# A nanobody against an L7Ae-family ribosomal protein

The target is a ribosomal protein of the L7Ae/L30e/S12e/Gadd45 family from Xylanivirga thermophila, possibly just one domain of it.

Target sequence: MQTAKAKNNFFNILGICYGAGKMTTGSFAVERSIRKQKANLVIISKEASANTIKKFSNMCENRNINYIIIGDKLELGRAIGKEEQTILSIMDNNFIRLLLKEIEFLDTGVSSEWLK

Starting nanobody: QVQLQESGGGLVQAGGSLRLSCAASGRTGSLIYMGWFRQAPGKEREFVATVNRLTGSTVYADFVKGRFTLSRDNAKNMVYLQMNSLKPEDTAVYYCGARQVFGGFSTLEYTYYWGQGTQVTVSS

A model of the two together, with the target as the first chain:
């Protein structure tokens, strides 16, 4: 499984999810989707400030919403036609399944790390 | 920030059943995968089963052969391992494990959490 292919697929899925209206982006919209229990997965850039990561992870924890911290701001932004993006939420479980499958492909070369 | 507590181990006759439980507490929202591993005396720790907490997808080691079933209760942050048709070879300390996803796409990093283990002993 090629890392570059899985990375490109992940971003293509983000773009399709955005175009389908199944994503919220930016602090206000993501916060609202968390409060209304519409967010099923929150994605936070690894480049987000510590305060931003703490704020949104705490909100997710309090509402039993899962989150991942992955990707550069530029990569996330470009996937949805913006210069950069710090935070977004996914509201559709089918897109979440597709996204997490690509992360699993990135893992295949290190699947034995569970067995250290 | 994450604690895992196993329970349900014990002594059982060959052919019997046990149900292991793992409770996750603390900051569990970033834990995408949870699962079970085991270590017998004098052997290396080995993978048993794992579940993706978001999708429900499960993976089992080949030696399980349908005898064990992994399930989850996300509302309680629990995973369960139902172990049926137990054999003396299944005797081991069973560990609950969990991991989160963190990093860039070129350098994915994982933080792994482990419980203290629960002893399963299968007598002939």
């Amino acid at each position: 499984m090629q890392t570059a292919k899985a990375k490109n697929n992940f971003f293509n899925i983000l773009g399709i999810c955005y175009g389908a209206g199944k994503m919220t982006t930016g602090s206000f919209a993501v916060e609202r989707s968390i409060r209304k229990q519409k967010a099923n997965l929150v994605i936070i850039s690894k480049e987000a400030s510590a305060n931003t990561i703490k704020k949104f992870s705490n909100m997710c924890e309090n509402r039993n919403i899962n989150y991942i911290i992955i990707g550069d701001k530029l990569e996330l932004g470009r996937a949805i036609g913006k210069e950069e993006q710090t935070i977004l939420s996914i509201m559709d479980n089918n897109f979440i399944r597709l996204l997490l499958k690509e992360i699993e492909f990135l893992d295949t070369g290190v699947s034995s790390e569970w067995l250290k | 920030q994450v604690q895992l507590q196993e329970s349900g181990g014990g002594l059982v006759q060959a052919g019997g059943s046990l149900r292991l439980s793992c409770a996750a507490s603390g900051r569990t929202g970033s834990l995408i995968y949870m699962g079970w591993f085991r270590q017998a005396p004098g052997k290396e720790r080995e993978f048993v089963a794992t579940v993706n907490r978001l999708t429900g997808s499960t993976v089992y080691a080949d030696f399980v052969k349908g005898r064990f079933t992994l399930s989850r209760d996300n509302a309680k942050n629990m995973v369960y391992l139902q172990m049926n048709s137990l054999k003396p070879e299944d005797t081991a300390v069973y560990y609950c494990g969990a991991r989160q996803v963190f990093g860039g796409f070129s350098t994915l990093e994982y933080t792994y959490y482990w419980g203290q283990g629960t002893q399963v002993t299968v007598s002939s």

The site includes the target's strand from Y67 to I70 and the helices around it, which present hydrophobic F10, F11, L106 and W114 and acidic E61, E104 and D107. Numbering is sequential along each chain, not by an antibody scheme.

All structures and binding outcomes here are computed, and none comes from an assay. Each mutant is made from and compared with the baseline, the best design so far. Mutated positions always belong to the binder.

## CDR1 and its neighbours

Mutant 1. How is complex formation affected by S to M at position 30, R to L at 53, R to M at 99 and L to I at 108?

Prediction: It is strongly disfavoured. The mutant cannot be placed reliably, so its contacts are unknown. In the baseline, R99 forms a salt bridge with target D107, which methionine cannot make. S30 rests against target Y67, R53 grazes target N66, and L108 meets target I70 and L106. No single mutation can be blamed.

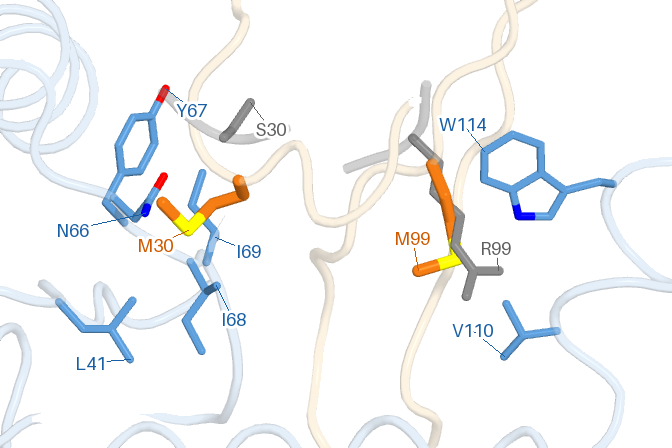
S to M at 30 and R to M at 99 near target Y67 and W114, with old side chains gray, new ones orange and target residues blue. The close-ups each come from a single predicted structure, whose polar contacts are dashed; the text follows the consensus of the predictions, so the two can differ.

Mutant 2. How does G to E at position 29 rate for binding?

Prediction: Harmful, most likely. The backbone of G29 hydrogen-bonds to target E61, N66 and Y67, whereas the mutant has no dependable pose. A carboxylate beside target E61 may be repelled.

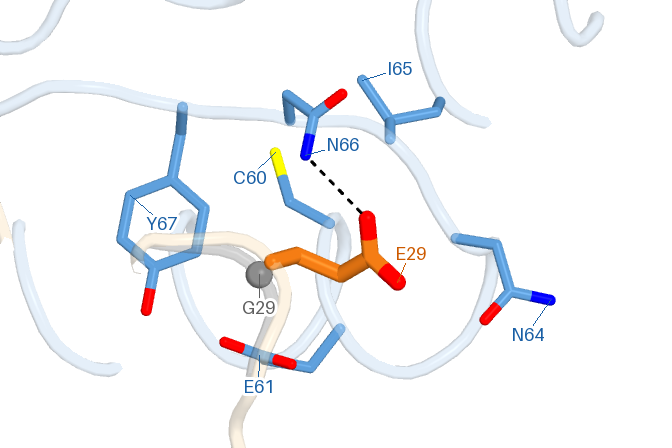
G to E at 29, with target E61, N64, N66 and Y67.

Mutant 3. What happens to affinity with S to A at position 30, I to V at 32, T to V at 50 and R to N at 53?

Prediction: Affinity falls sharply, and no trustworthy complex emerges. S30 and I32 lie against target Y67 and I68, so smaller residues may cover that strand less well. T50 and R53 only brush target W114 and N66. The individual effects cannot be separated.

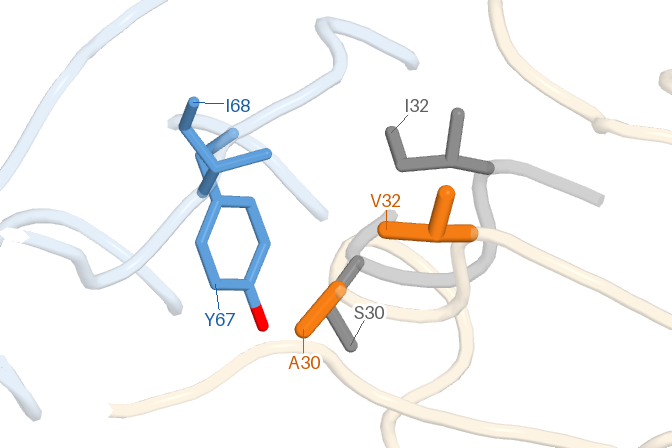
S to A at 30 and I to V at 32, with target Y67 and I68.

## CDR3 along the strand and helices

Mutant 4. Is binding better or worse with I to A at position 32, Y to N at 33, G to T at 103 and F to D at 105?

Prediction: Far worse than the baseline, with the placement unresolved. F105 sits among target K7, F10, F11, I70, G71 and L106, a largely hydrophobic pocket where aspartate would be costly to bury. The mutations also disturb I32 against target I68, Y33's hydrogen bond to target E104, and G103's backbone pairing with target I69 and G71.

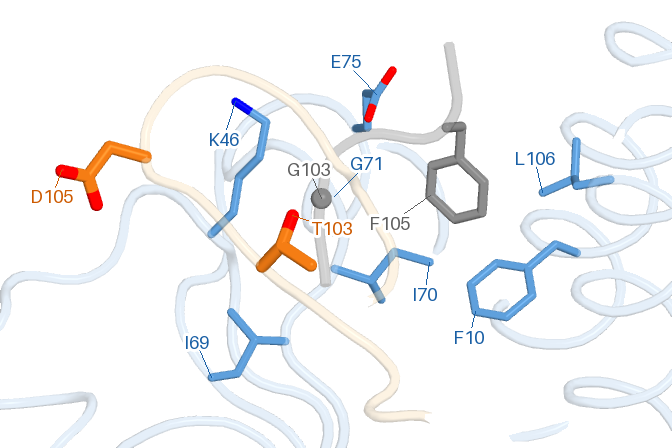
F to D at 105 and G to T at 103, laid onto the earlier pose, with target F10, I69, I70 and L106.

Mutant 5. How is complex formation affected by R to G at position 99 and Y to R at 112?

Prediction: It is disfavoured, and the model finds no convincing arrangement. Both original side chains lean on target W114. Glycine can supply neither that contact nor the salt bridge to target D107, though arginine at 112 may share the blame.

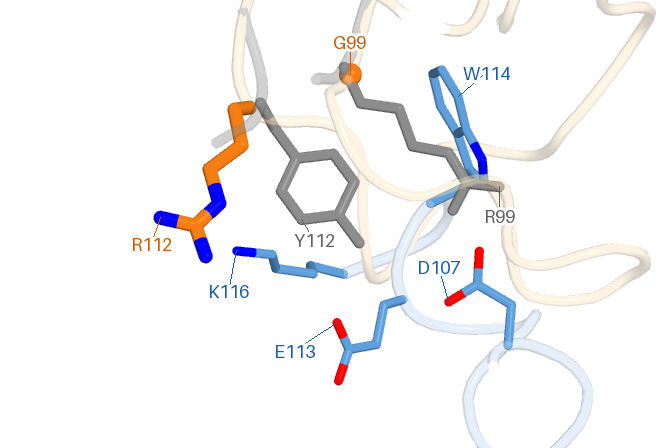
Y to R at 112 and R to G at 99, laid onto the earlier pose, with target D107 and W114.

Mutant 6. How do F to I at position 102 and Y to D at 112 rate for binding?

Prediction: Beneficial, most likely, and this becomes the baseline. Isoleucine keeps the hydrophobic contact with target I69. Aspartate only skims target W114, where tyrosine lay against it, and binder G29 loses its bond to target N66. These contacts do not explain the gain, but neither aromatic ring appears essential.

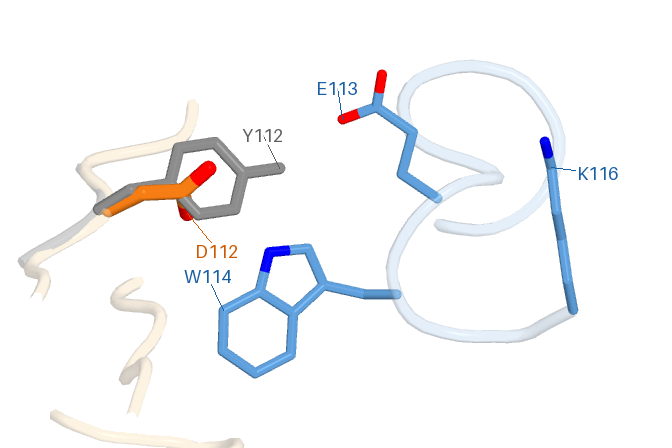
Y to D at 112, with target E113, W114 and K116.

Mutant 7. What happens to affinity with G to S at position 103 and F to I at 105?

Prediction: Affinity falls. S103 preserves the backbone bonds to target I69 and G71, but I105 leaves the pocket and merely grazes target K7 and E75. A new salt bridge from binder E109 to target K46 does not make up the difference. The vacated pocket is a plausible cause, though either mutation could produce it.

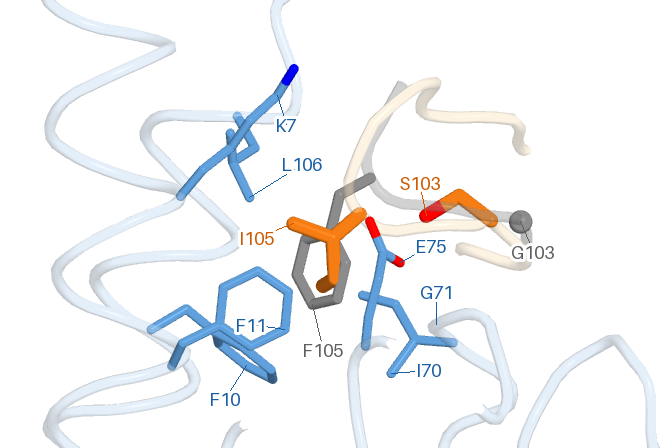
F to I at 105 and G to S at 103, with target K7, F10, F11, I70 and L106.

Mutant 8. Is binding better or worse with Y to I at position 110?

Prediction: Far worse than the baseline. Y110 hydrogen-bonds to target D107 and lies against both it and target V110. Isoleucine, shorter and without a hydroxyl, hardly reaches either, which probably explains the loss. Elsewhere, binder G29 regains its bond to target N66, while binder F47 leaves target K116.

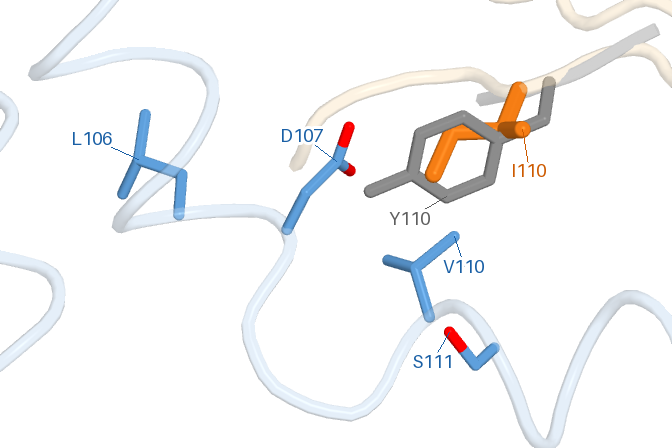
Y to I at 110, with target L106, D107, V110 and S111.

Mutant 9. How is complex formation affected by R to K at position 27, A to W at 98, G to L at 103 and L to Y at 108?

Prediction: It is strongly disfavoured, with no reliable pose to inspect. Lysine may not reproduce R27's hydrogen bonds to target S57 and N58. The other mutations add bulk where A98, G103 and L108 approach target W114, I69 and L106, respectively, so crowding is also possible.

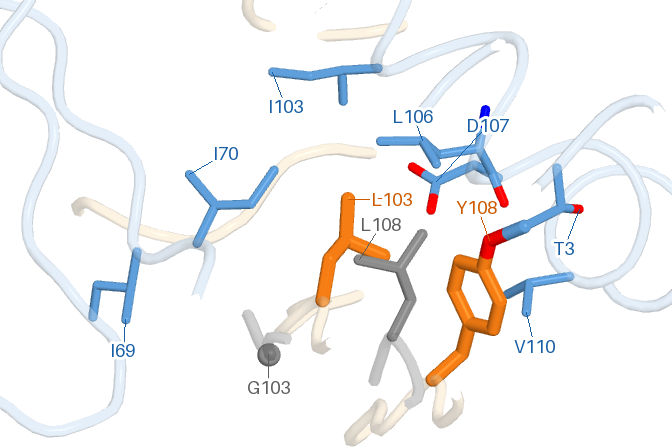
G to L at 103 and L to Y at 108, with target I69, I70 and L106.

Mutant 10. How do G to L at position 26, S to T at 30, R to L at 99 and S to G at 106 rate for binding?

Prediction: Very harmful, most likely, and the placement is uncertain. G26 and S106 make only glancing contact with target E61 and K7, while S30 adjoins target Y67. Leucine at 99 cannot pair with target D107, a recurring suspect that is again mixed with other changes.

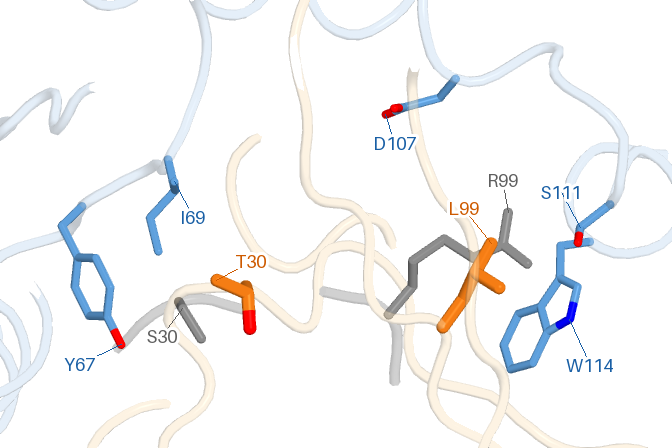
R to L at 99 and S to T at 30, with target Y67, D107 and W114.

## The CDR1 and CDR2 contacts

Mutant 11. What happens to affinity with G to L at position 29?

Prediction: Affinity rises, and this becomes the baseline. L29 keeps the backbone bonds to target E61 and Y67 and adds side-chain contact with target E61, N64, I65, N66 and Y67, although binder T50 loses touch with target W114. Leucine seems to fill available space without the charge that glutamate brings.

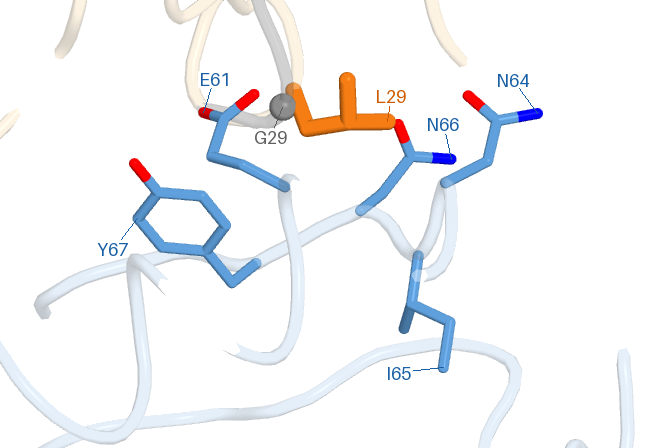
G to L at 29, with target E61, N64, I65, N66 and Y67.

Mutant 12. Is binding better or worse with L to W at position 29, Y to K at 33, R to I at 99 and I to E at 102?

Prediction: Far worse than the baseline. The binder repositions, and W29 lies on target Y67 and I69 without leucine's backbone bonds. Binder R27 loses target S57, N58 and E61, and E102 gives up target I69. K33 trades target V110 for W114, which I99 still touches. New contacts, including a salt bridge from binder R45 to target E113, do not compensate. Tryptophan may be too large at 29, but it is not tested alone.

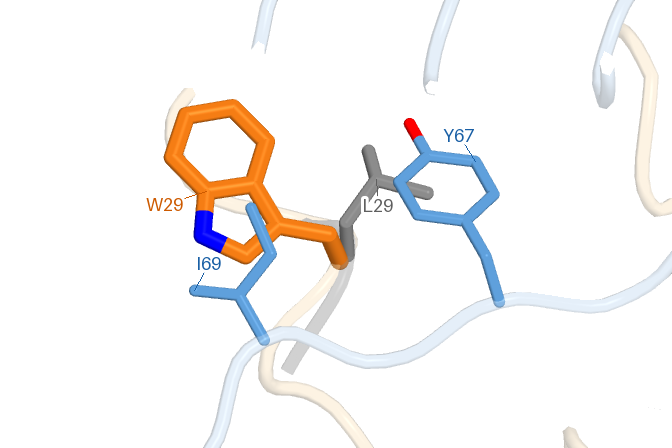
L to W at 29, with the old binder laid onto the new pose beside target Y67 and I69.

Mutant 13. How is complex formation affected by T to N at position 55?

Prediction: It is disfavoured. Both residues hydrogen-bond to target E104, but only threonine also rests on target L100, probably through its methyl group. Binder L108 also loses contact with target I70.

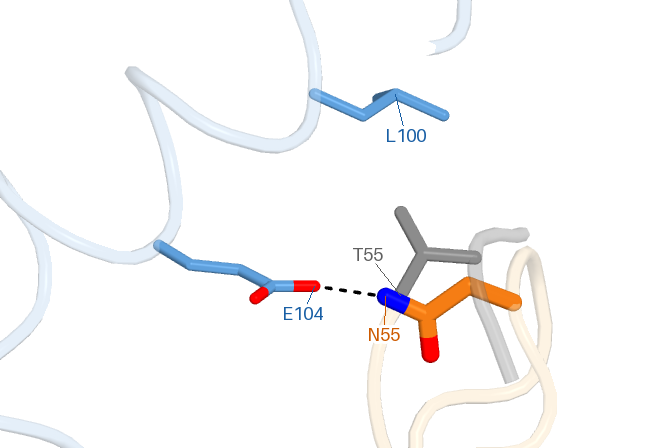
T to N at 55, with target L100 and E104.

## The CDR3 loop and its surroundings

Mutant 14. How do S to T at position 57, Q to R at 100, V to I at 101 and F to I at 105 rate for binding?

Prediction: Beneficial, most likely, and this becomes the baseline. Here I105 stays in the pocket, against target K7, F10, F11, I70 and L106. Its withdrawal in mutant 7 may therefore reflect S103 or other differences in the binder. Positions 57 and 101 remain marginal contacts, 100 makes no lasting one, and binder T50 regains target W114. No single mutation can take the credit.

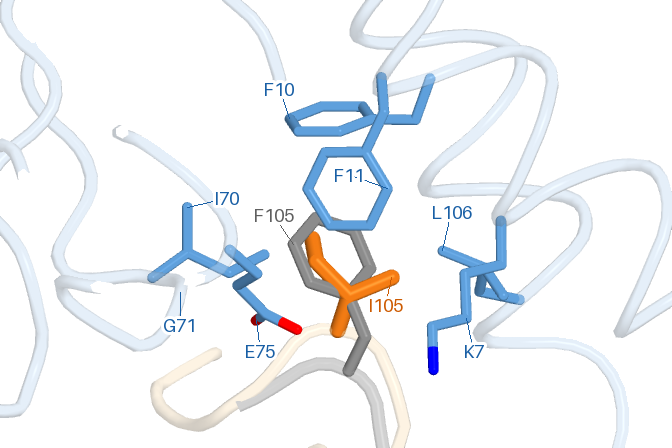
F to I at 105, with target K7, F10, F11, I70 and L106.

Mutant 15. What happens to affinity with G to V at position 104 and D to K at 112?

Prediction: Affinity falls sharply. V104 presses on target G71 and D72, which glycine only skims. K112 keeps the contact that D112 now has with target W114 and adds hydrogen bonds to the backbone of target E113 and K116. Binder F37 and R45 gain target L115, but binder S106, Y110 and F47 lose their contacts with target K7, V110 and K116, respectively. The added contacts may come at the expense of the loop's fit.

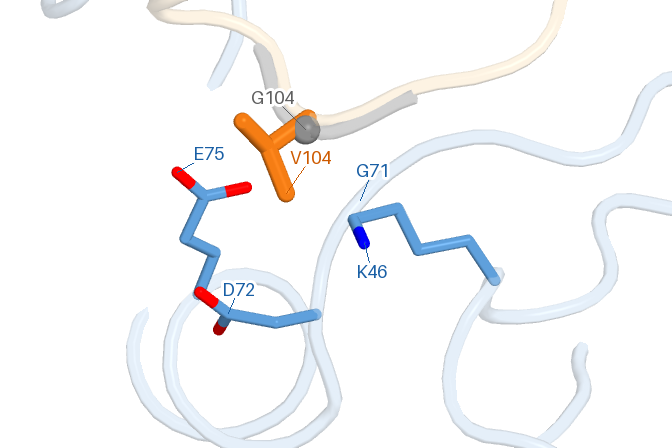
G to V at 104, with target K46, G71, D72 and E75.

Mutant 16. Is binding better or worse with T to G at position 107?

Prediction: Worse than the baseline. Neither residue consistently touches the target, so direct contacts offer no explanation, although binder F47 loses target K116. Glycine may make CDR3 too flexible.

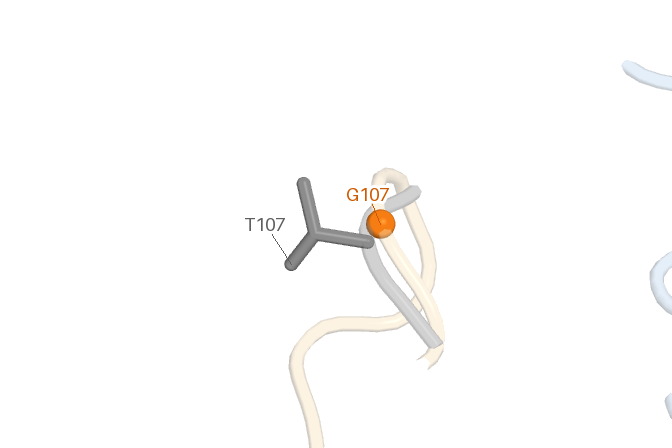
T to G at 107, with no target residue close enough to be drawn.

Mutant 17. How is complex formation affected by M to T at position 34 and S to E at 106?

Prediction: It is strongly disfavoured. E106 replaces serine's hydrogen bond to target K7 with a salt bridge and gains a backbone bond to target I69. However, the binder moves: its R27 loses the bond to target S57, and its L29 loses the bond to target E61 and contact with target I65. Position 34 hardly meets target W114 either way, but usually faces the nanobody's core, so either mutation could drive the movement.

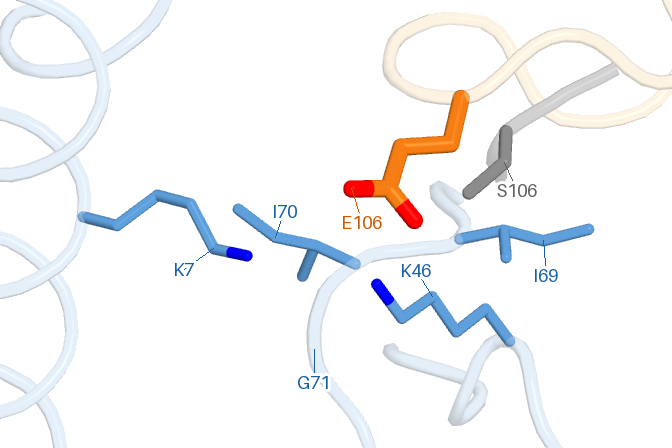
S to E at 106, with the old binder laid onto the new pose beside target K7, I69 and G71.

## The whole interface

The best design is mutant 14, which also carries the mutations of mutants 6 and 11. It is predicted to bind far better than the starting nanobody, with moderate confidence in the modelled interface.

Final sequence: QVQLQESGGGLVQAGGSLRLSCAASGRTLSLIYMGWFRQAPGKEREFVATVNRLTGTTVYADFVKGRFTLSRDNAKNMVYLQMNSLKPEDTAVYYCGARRIIGGISTLEYTDYWGQGTQVTVSS

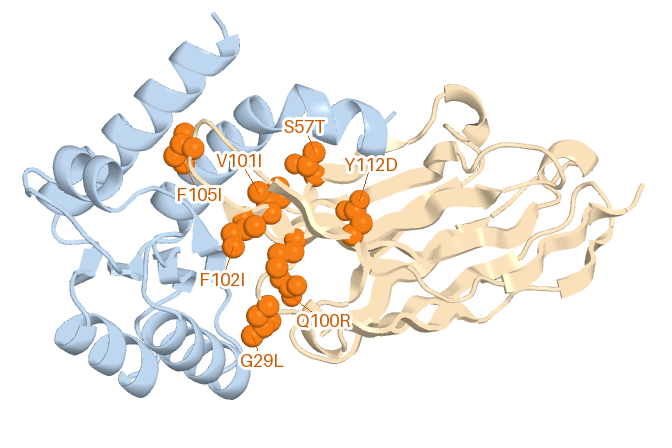
The final complex, with the target pale blue, the binder pale orange and side chains that differ from the start as orange spheres.

The predictions favor a binder that holds the target's strand at both ends. At one end, binder L29 adds an uncharged, medium-sized side chain to backbone bonds with target E61 and Y67, beside R27's bonds to target S57 and N58. At the other, binder G103 pairs with the backbone of target I69 and G71, while hydrophobic residues at 102 and 105 cover target I69 and the pocket at target F10 and F11.

On the helices, they favor side chains that combine a hydrogen bond with nonpolar contact: binder Y110 at target D107 and V110, and binder T55 at target E104 and L100. Binder R99 rests on target W114 and is worth keeping, although it is never tested alone and its original salt bridge does not persist.

Single mutations argue against glutamate at binder position 29, asparagine at 55, glycine at 107 and isoleucine at 110. Combined mutations suggest, less firmly, avoiding acidic residues at 102 and 105, replacements for the glycines at 103 and 104, and new salt bridges that come at the cost of the CDR1 contacts.